Substitutions in a minibinder designed against a bacterial dTTP/UTP pyrophosphatase

An isoleucine on the face of a helix marked the centre of the chosen site on a bacterial dTTP/UTP pyrophosphatase. With nearby leucines it formed a nonpolar patch, bordered by charged residues and by a neighbouring strand. The binder was a helical protein of 65 residues. All structures and outcomes here were computed rather than measured, so they amount to a model's forecast of binding.

Target sequence: MIHLASNSPRRKELLQQMGVSFKVIPQYAEEIHQLNESPETFVSRLALDKAIDGLSRQLNQKIPVLGSDTAVILNGTILGKPEDKEQAITMLLSLSEQTHQVITAVALINEQKTEQILSKTDVSFSKLSRSMCEKYWQSGEPPDKAGSYGIQGQGALFIRNINGSYSGVMGLPIYETRILLNKFNIHVL

Starting binder sequence: SDERVEAILREFARGRFEPRQLVAIYNLGKEEAPRVLRRLLEHPDPGIRDAARRMLRPVERMAAQ

Co-folded model of the target and the binder:
């Protein structure tokens, strides 16, 4: 049994796929970028901040809390969620014919132990037209996704190749998550 | 305990936290983590002071339980 400090449907789905018993708990960590913080440090810190905030609010601090954060990185810049349609199209066009990184950090913490792991995946896009991006926006997939796309749905049509973790791009790298779970004596398979 | 705390404090030379340092601080546990974070509130770098302040909030909440 673990607690998940995330409302992400994708992370819930991936934990279910792993066969991990879990309960969703609230967390209210601030997502503020610190001065001179690299993307790797930012994502890792946010995953830890979410996990520790969730742990600090639960009565049984022996139950491990999983926190996670995912960032899309193009040329050293973190691409957030789009504010509107035009920003989403601009973001998607900036990724056209580029290889960008998706970085997901996972933190697992209880009162006795803190562990964290990082997953980096290179994602290569094909050439995108504005028309393709407009149709994709109409699908409803972009608004809640970093980089304005998700690998699980129609966004997969843009992806020529990945080098890394498919589940990491979705938002929870299950291979690395299993490594963390083992450190807490939680075994799957 | 005091030696682990001093080793962690010696690692702060760059004005930001690295992932290993964050994990190391949290792994000190409910009693020692607040002590390290409180000493970091006096760090000469304002970025470190701000980060320590943010980390201290949930850690103190945990310790109060």
């Amino acid at each position: 049994m673990i607690h998940l400090a995330s409302n992400s449907p994708r992370r819930k789905e991936l934990l279910q796929q792993m066969g991990v018993s879990f309960k969703v708990i609230p967390q209210y960590a601030e997502e503020i970028h610190q001065l001179n913080e690299s993307p790797e440090t930012f994502v890792s810190r946010l995953a830890l901040d979410k996990a520790i905030d969730g742990l600090s609010r639960q009565l049984n601090q022996k139950i491990p809390v999983l926190g996670s954060d995912t960032a899309v990185i193009l040329n050293g810049t973190i691409l957030g969620k789009p504010e509107d349609k035009e920003q989403a199209i601009t973001m998607l066009l900036s990724l056209s014919e580029q290889t960008h990184q998706v970085i997901t950090a996972v933190a697992l913490i209880n009162e006795q132990k803190t562990e964290q792991i990082l997953s980096k995946t290179d994602v290569s896009f094909s050439k995108l037209s504005r028309s393709m991006c407009e149709k994709y926006w109409q699908s409803g997939e972009p608004p809640d996704k970093a980089g304005s796309y998700g690998i699980q749905g129609q966004g997969a049509l843009f992806i020529r190749n990945i080098n890394g973790s498919y589940s990491g791009v979705m938002g929870l790298p299950i291979y690395e998550t299993r490594i963390l779970l083992n450190k807490f004596n939680i075994h799957v398979l | 305990s005091d030696e682990r705390v001093e080793a962690i404090l010696r690692e702060f030379a760059r004005g930001r936290f690295e992932p290993r340092q964050l994990v190391a601080i949290y792994n000190l546990g409910k009693e020692e983590a607040p002590r390290v974070l409180r000493r970091l509130l006096e760090h000469p770098d304002p970025g470190i002071r701000d980060a320590a302040r943010r980390m201290l909030r949930p850690v103190e909440r945990m310790a109060a339980q």

In the starting model, the binder's second helix laid P19, L22, V23 and Y26 across a target surface formed by T41, S44, R45, L48, T114 and the central isoleucine, I52. Binder N27 hydrogen bonded to the backbone of target T114. From the fourth helix, binder P58 and M62 also covered I52, while R61 and the terminal Q65 made polar contacts around target S56. Each mutant was made from the best design so far, called the baseline, and compared with it.

Y to E at position 26 came out far behind in the prediction. The tyrosine, on the second helix, had packed against target L48, I52 and T114, and with glutamate the model could not place the binder reliably. A charged carboxylate is costly to bury, and it probably made a poor replacement for an aromatic ring on this largely nonpolar surface.

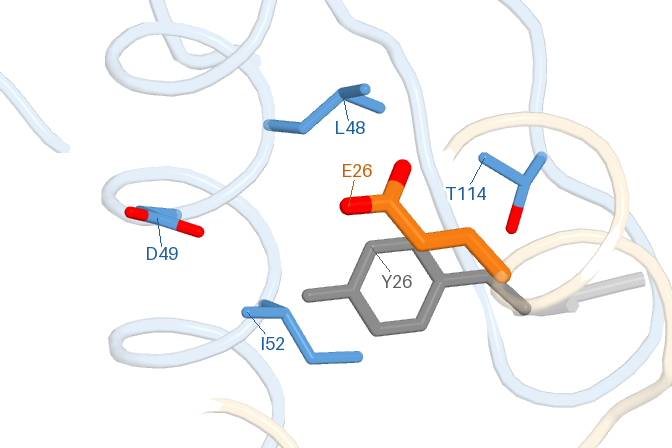
Y to E at position 26, overlaid on the baseline pose near target L48, D49, I52 and T114, with the old side chain gray, the new one orange and target residues blue. Each close-up shows one of several predicted models, with close polar atoms joined by dashes; the text follows the consensus of the predictions, so the two can differ.

K to E at position 30 underperformed by a wide margin in silico. This loop lysine had formed a salt bridge with target E111, whereas the mutant had no dependable bound arrangement. Reversing the charge presumably turned an attraction at the edge of the site into a repulsion.

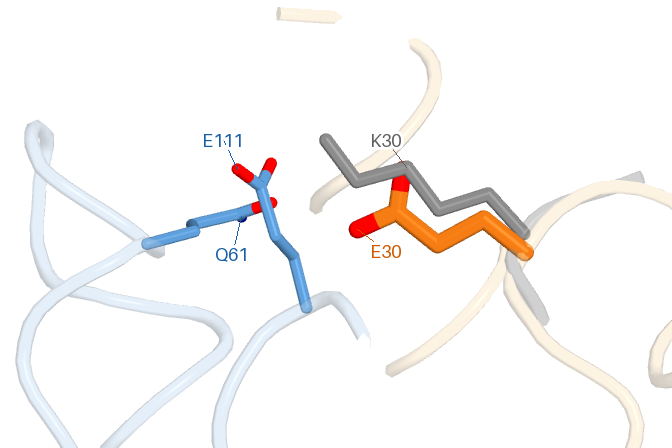
K to E at position 30, overlaid on the baseline pose beside target Q61 and E111.

For E to N at position 18, the predicted effect was strongly negative. The glutamate lay in the loop before the second helix and only grazed target T41, yet its replacement left the docking uncertain. So marginal a contact did not explain the result.

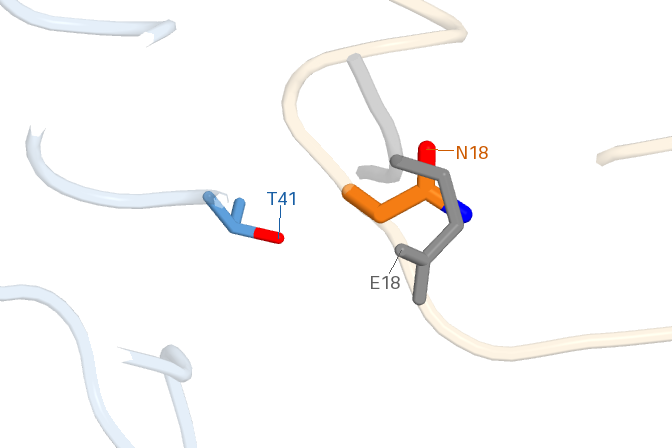
E to N at position 18, overlaid on the baseline pose near target T41.

A mutant combining F to M at position 17, R to E at position 61 and M to E at position 62 fell far behind in the prediction. Binder F17 had only brushed target T41. R61 had formed a salt bridge with target D53 and a hydrogen bond to S56, and M62 had rested on target I52, L55, S56 and Q61. No reliable complex emerged. One new acid would have faced D53 and another the nonpolar patch, both plausible liabilities, although their effects could not be separated.

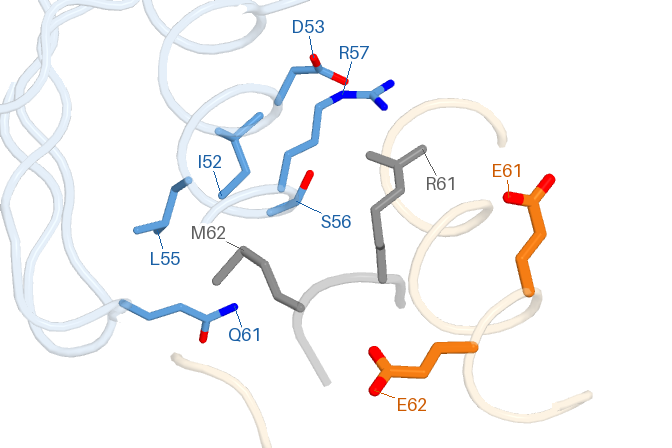
R to E at position 61 and M to E at position 62, overlaid on the baseline pose with target I52, D53, L55, S56, R57 and Q61.

R to A at position 14, V to R at position 23 and Y to E at position 26 together underperformed severely in silico. Binder R14, on the first helix, had no persistent contact with the target, while V23 had sat against target L48 and T114, one turn from Y26. The model again found no convincing placement. Glutamate at position 26 had been enough to cause this alone, so little could be learned about its companions.

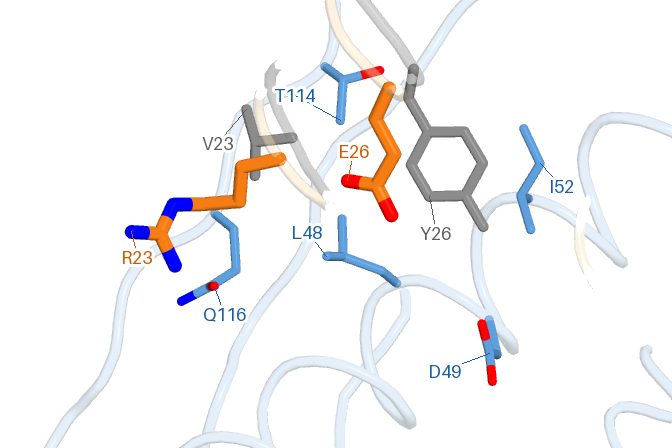
V to R at position 23 and Y to E at position 26, overlaid on the baseline pose near target L48, D49, I52, T114 and Q116.

Y to I at position 26 had a large negative predicted effect. The tyrosine's packing on target L48, I52 and T114 gave way to an uncertain binding mode, even though isoleucine is hydrophobic. Nonpolar character alone was evidently insufficient, and the shorter, branched side chain may have lacked the reach and flat surface of the ring.

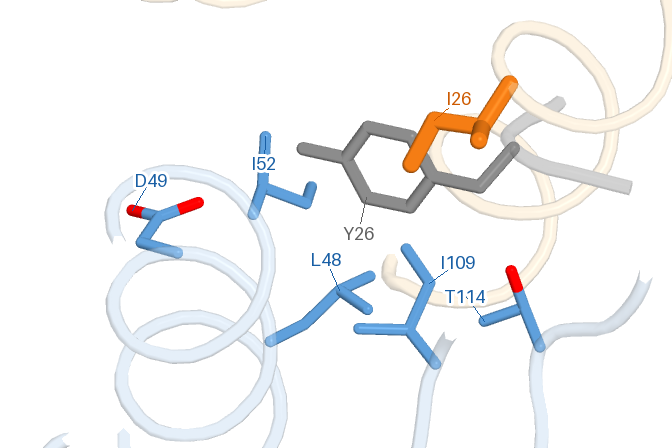
Y to I at position 26, with target L48, D49, I52, I109 and T114.

D to S at position 50 came out ahead in the prediction. Neither side chain at this fourth-helix position kept steady contact with the target, but binder R54, one turn away, gained packing against target R45. Removing a nearby acid may have freed that arginine to reposition, though the contacts did not establish a cause. This mutant became the baseline, and S50 was carried forward.

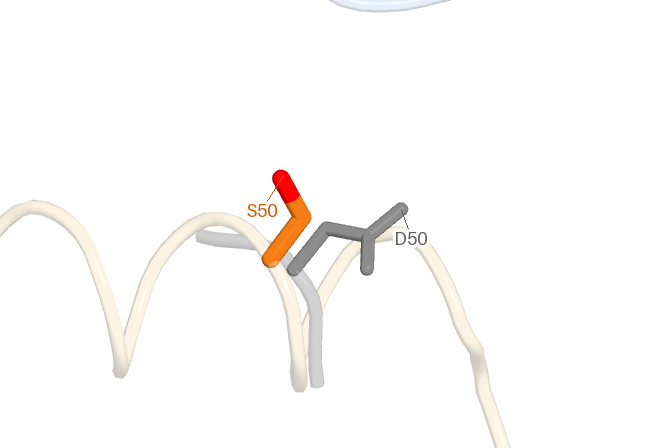
D to S at position 50, with no target residue close enough to be drawn.

V to T at position 23 left the design far behind the new baseline in the prediction. Threonine kept the contact with target T114 and added a hydrogen bond to Q116, but lost valine's packing on L48. Binder R54 and R61 also stopped packing on target R45 and R57, respectively. The two side chains are almost the same shape, which suggested that a hydroxyl suited this spot less well than a methyl group, despite the new bond.

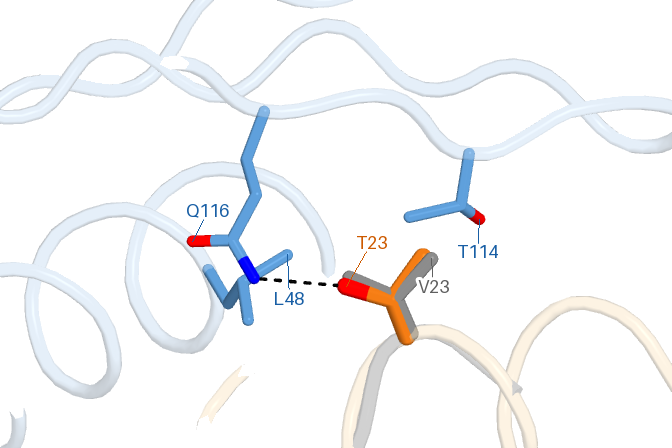
V to T at position 23, with target L48, T114 and Q116.

The combination of V to T at position 23, A to Q at position 51 and Q to Y at position 65 underperformed in silico. Here T23 packed on target L48, T114 and Q116. On the fourth helix, where alanine had scarcely reached target Q34, Q51 hydrogen bonded to Q34 and D49 and lay against R45. Y65 gave up the glutamine's hydrogen bonds and only skimmed target S56, R57, Q58 and Q61. Binder R54 lost its packing on R45 and a salt bridge it made with D49 in the baseline. The deficit was smaller than with T23 alone, so the longer polar side chain at position 51 may have compensated in part, although it was not tested separately.

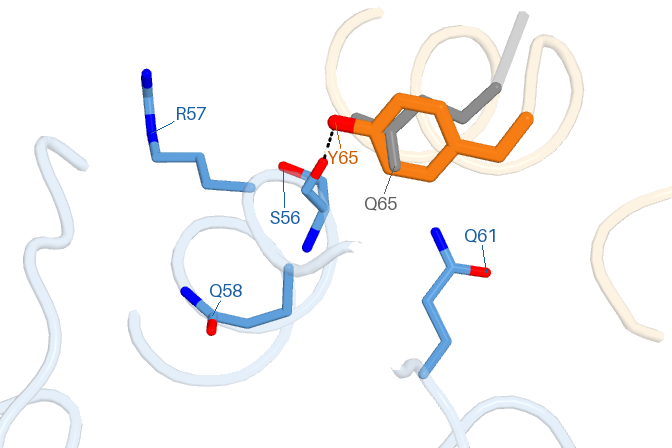
Q to Y at position 65, with target S56, R57, Q58 and Q61.

Q to Y at position 65, made on its own, had a negative predicted effect. The terminal glutamine had hydrogen bonded to target Q61 and to the backbone of S56, whereas tyrosine packed on L59. That nonpolar contact apparently did not repay the loss of an amide able to both donate and accept hydrogen bonds.

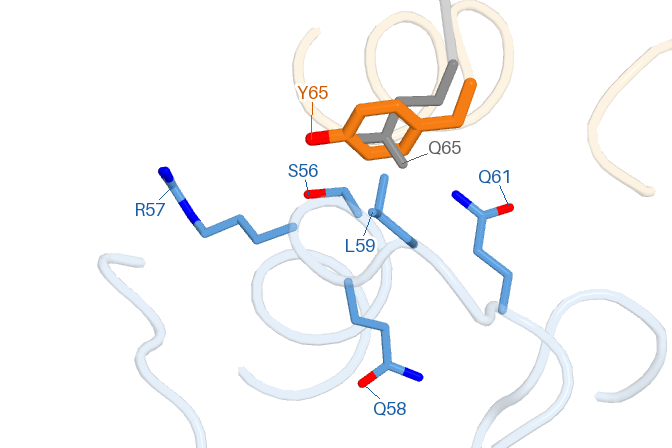
Q to Y at position 65, with target S56, R57, Q58, L59 and Q61.

A mutant carrying E to Q at position 11, V to R at position 23 and K to P at position 30 came out a long way behind in the prediction. Binder E11 had no lasting target contact, V23 had packed on target L48 and T114, and K30 in this baseline had engaged both Q61 and E111. The mutant could not be docked with confidence. A bulky cation in valine's place and the loss of lysine's charge were both likely burdens, but neither was isolated.

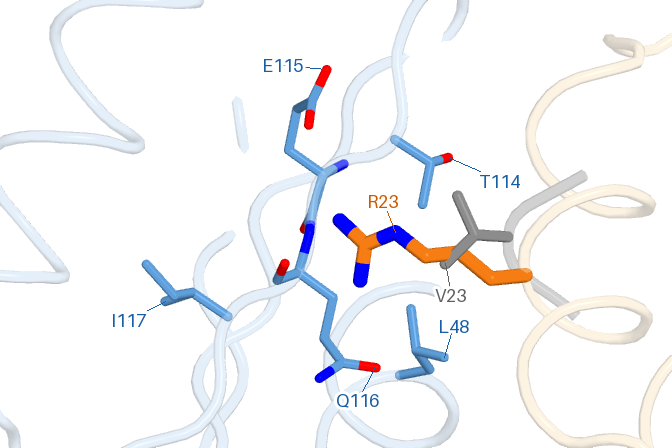
V to R at position 23, overlaid on the baseline pose near target L48, T114, E115, Q116 and I117.

Y to F at position 26, P to I at position 58 and M to L at position 62 jointly underperformed by a large margin in silico. All the original residues had touched target I52, with Y26 now also lying on I109 and T114, and M62 extending to L55, S56 and Q61. The replacements were all hydrophobic, yet they yielded no trustworthy complex. This hinted that the patch was sensitive to shape, without showing which substitution was responsible.

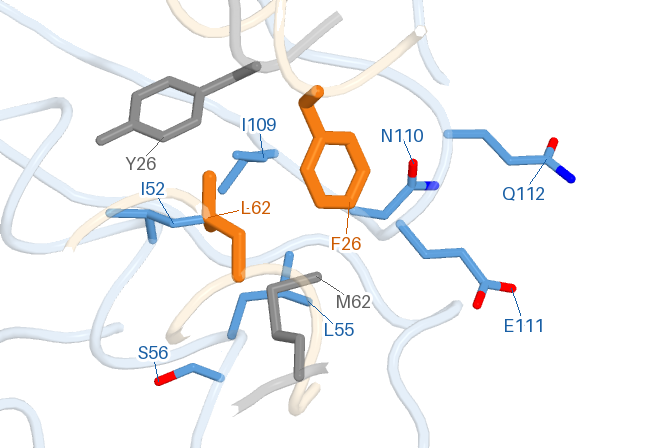
Y to F at position 26 and M to L at position 62, overlaid on the baseline pose near target I52, L55, S56, I109 and E111.

P to A at position 19, G to T at position 47 and A to Q at position 51 together came out far ahead in the prediction. Near the start of the second helix, proline had packed on target T41 and S44, whereas alanine only lightly touched S44, L48 and Q116. Binder F17 now settled onto target T41 and R45. On the fourth helix, T47 packed on target Q34, with which glycine had made no steady contact, and Q51 lay against R45 while hydrogen bonding to D49. Binder R54 exchanged its packing on R45 and salt bridge with D49 for a hydrogen bond to Q34, and R61 lost its packing on R57.

The smaller residue at position 19 may have let F17 approach, while the longer side chains at 47 and 51 probably filled space along a polar edge. The gain could be credited only to the set, and all three substitutions were carried forward in the new baseline.

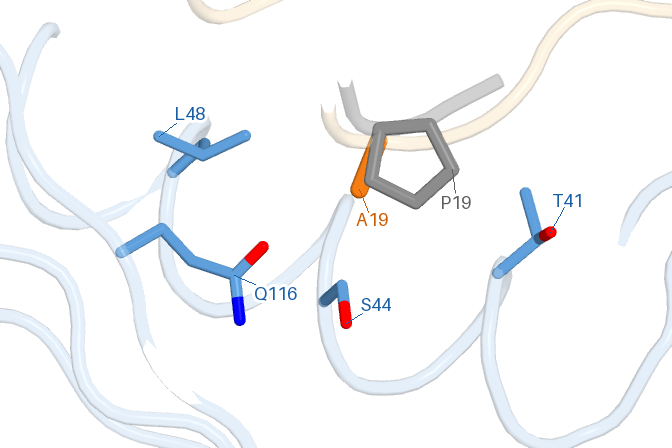
P to A at position 19, with target T41, S44, L48 and Q116.

The predicted effect of Y to R at position 26, T to I at position 47 and P to H at position 58 was strongly negative. Binder Y26 had covered target I52, I109 and T114, T47 had met Q34, and P58 had rested on I52. No well-supported binding mode remained. Placing charged and polar groups around I52 was a reasonable explanation, but a contribution from position 47 could not be excluded.

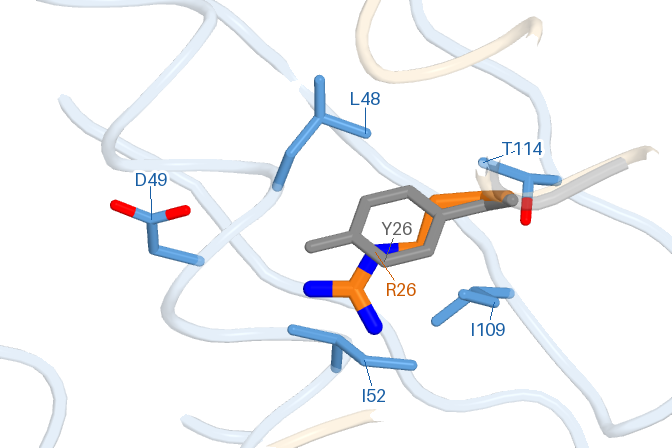
Y to R at position 26, overlaid on the baseline pose with target L48, D49, I52, I109 and T114.

With K to N at position 30, R to Y at position 54 and P to V at position 58, the design underperformed heavily in silico. N30 lost the salt bridge with target E111 and found no stable partner. Y54 traded arginine's hydrogen bond to target Q34 for one to the backbone of D49, and packed on D49 and I52. V58 touched I52 as proline had, while binder Y26 lost contact with I109. The missing salt bridge fitted the earlier result at position 30, although crowding around I52 may also have mattered.

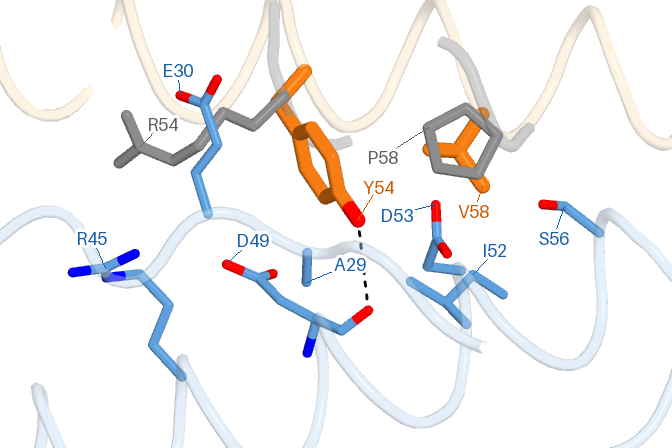
R to Y at position 54 and P to V at position 58, with target E30, R45, D49, I52, D53 and S56.

R to H at position 61 came out far behind in the prediction. Histidine still packed on target S56 but lost the hydrogen bond to it and the salt bridge with D53. Being shorter and mostly neutral, it probably could not replace those interactions, and relief from the like charge of target R57 seemed not to compensate.

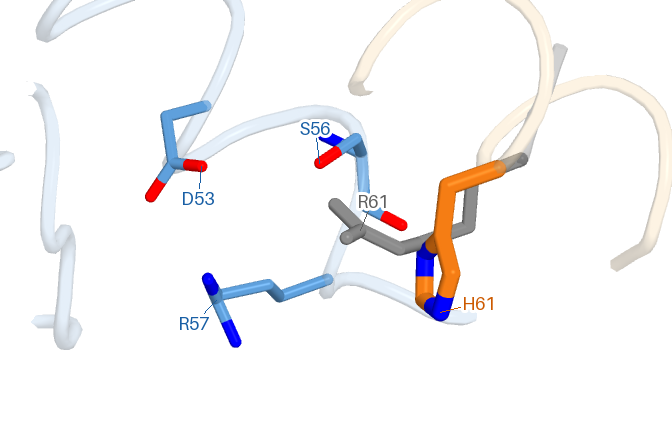
R to H at position 61, with target D53, S56 and R57.

The best design overall differed from the start by P to A at position 19, G to T at position 47, D to S at position 50 and A to Q at position 51. It far outperformed the starting binder in silico, and its interface was modelled with confidence.

Final binder sequence: SDERVEAILREFARGRFEARQLVAIYNLGKEEAPRVLRRLLEHPDPTIRSQARRMLRPVERMAAQ

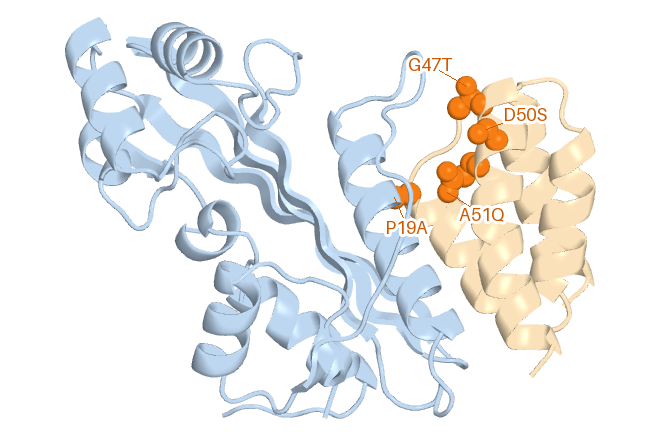
The final complex, with the target pale blue, the binder pale orange and the side chains that differ from the start shown as orange spheres.

Taken together, the predictions favored close, largely nonpolar cover over target L48, I52 and T114, with tyrosine at binder position 26 and valine at 23. L22, P58 and M62 completed that cover, and N27 bonded to the target strand, although none of these was varied alone. At the rim, the predictions favored lysine at 30 facing target E111, arginine at 61 facing D53, and glutamine at 65 for hydrogen bonds to S56 and Q61. They also favored serine over aspartate at 50 and, as a set, alanine at 19 with threonine at 47 and glutamine at 51, which brought more contact with target Q34, R45 and D49. They argued against charged or polar replacements on the nonpolar patch, a smaller branched residue in place of Y26, removal of the positive charges at 30 and 61, and, for reasons the contacts left unclear, asparagine at 18.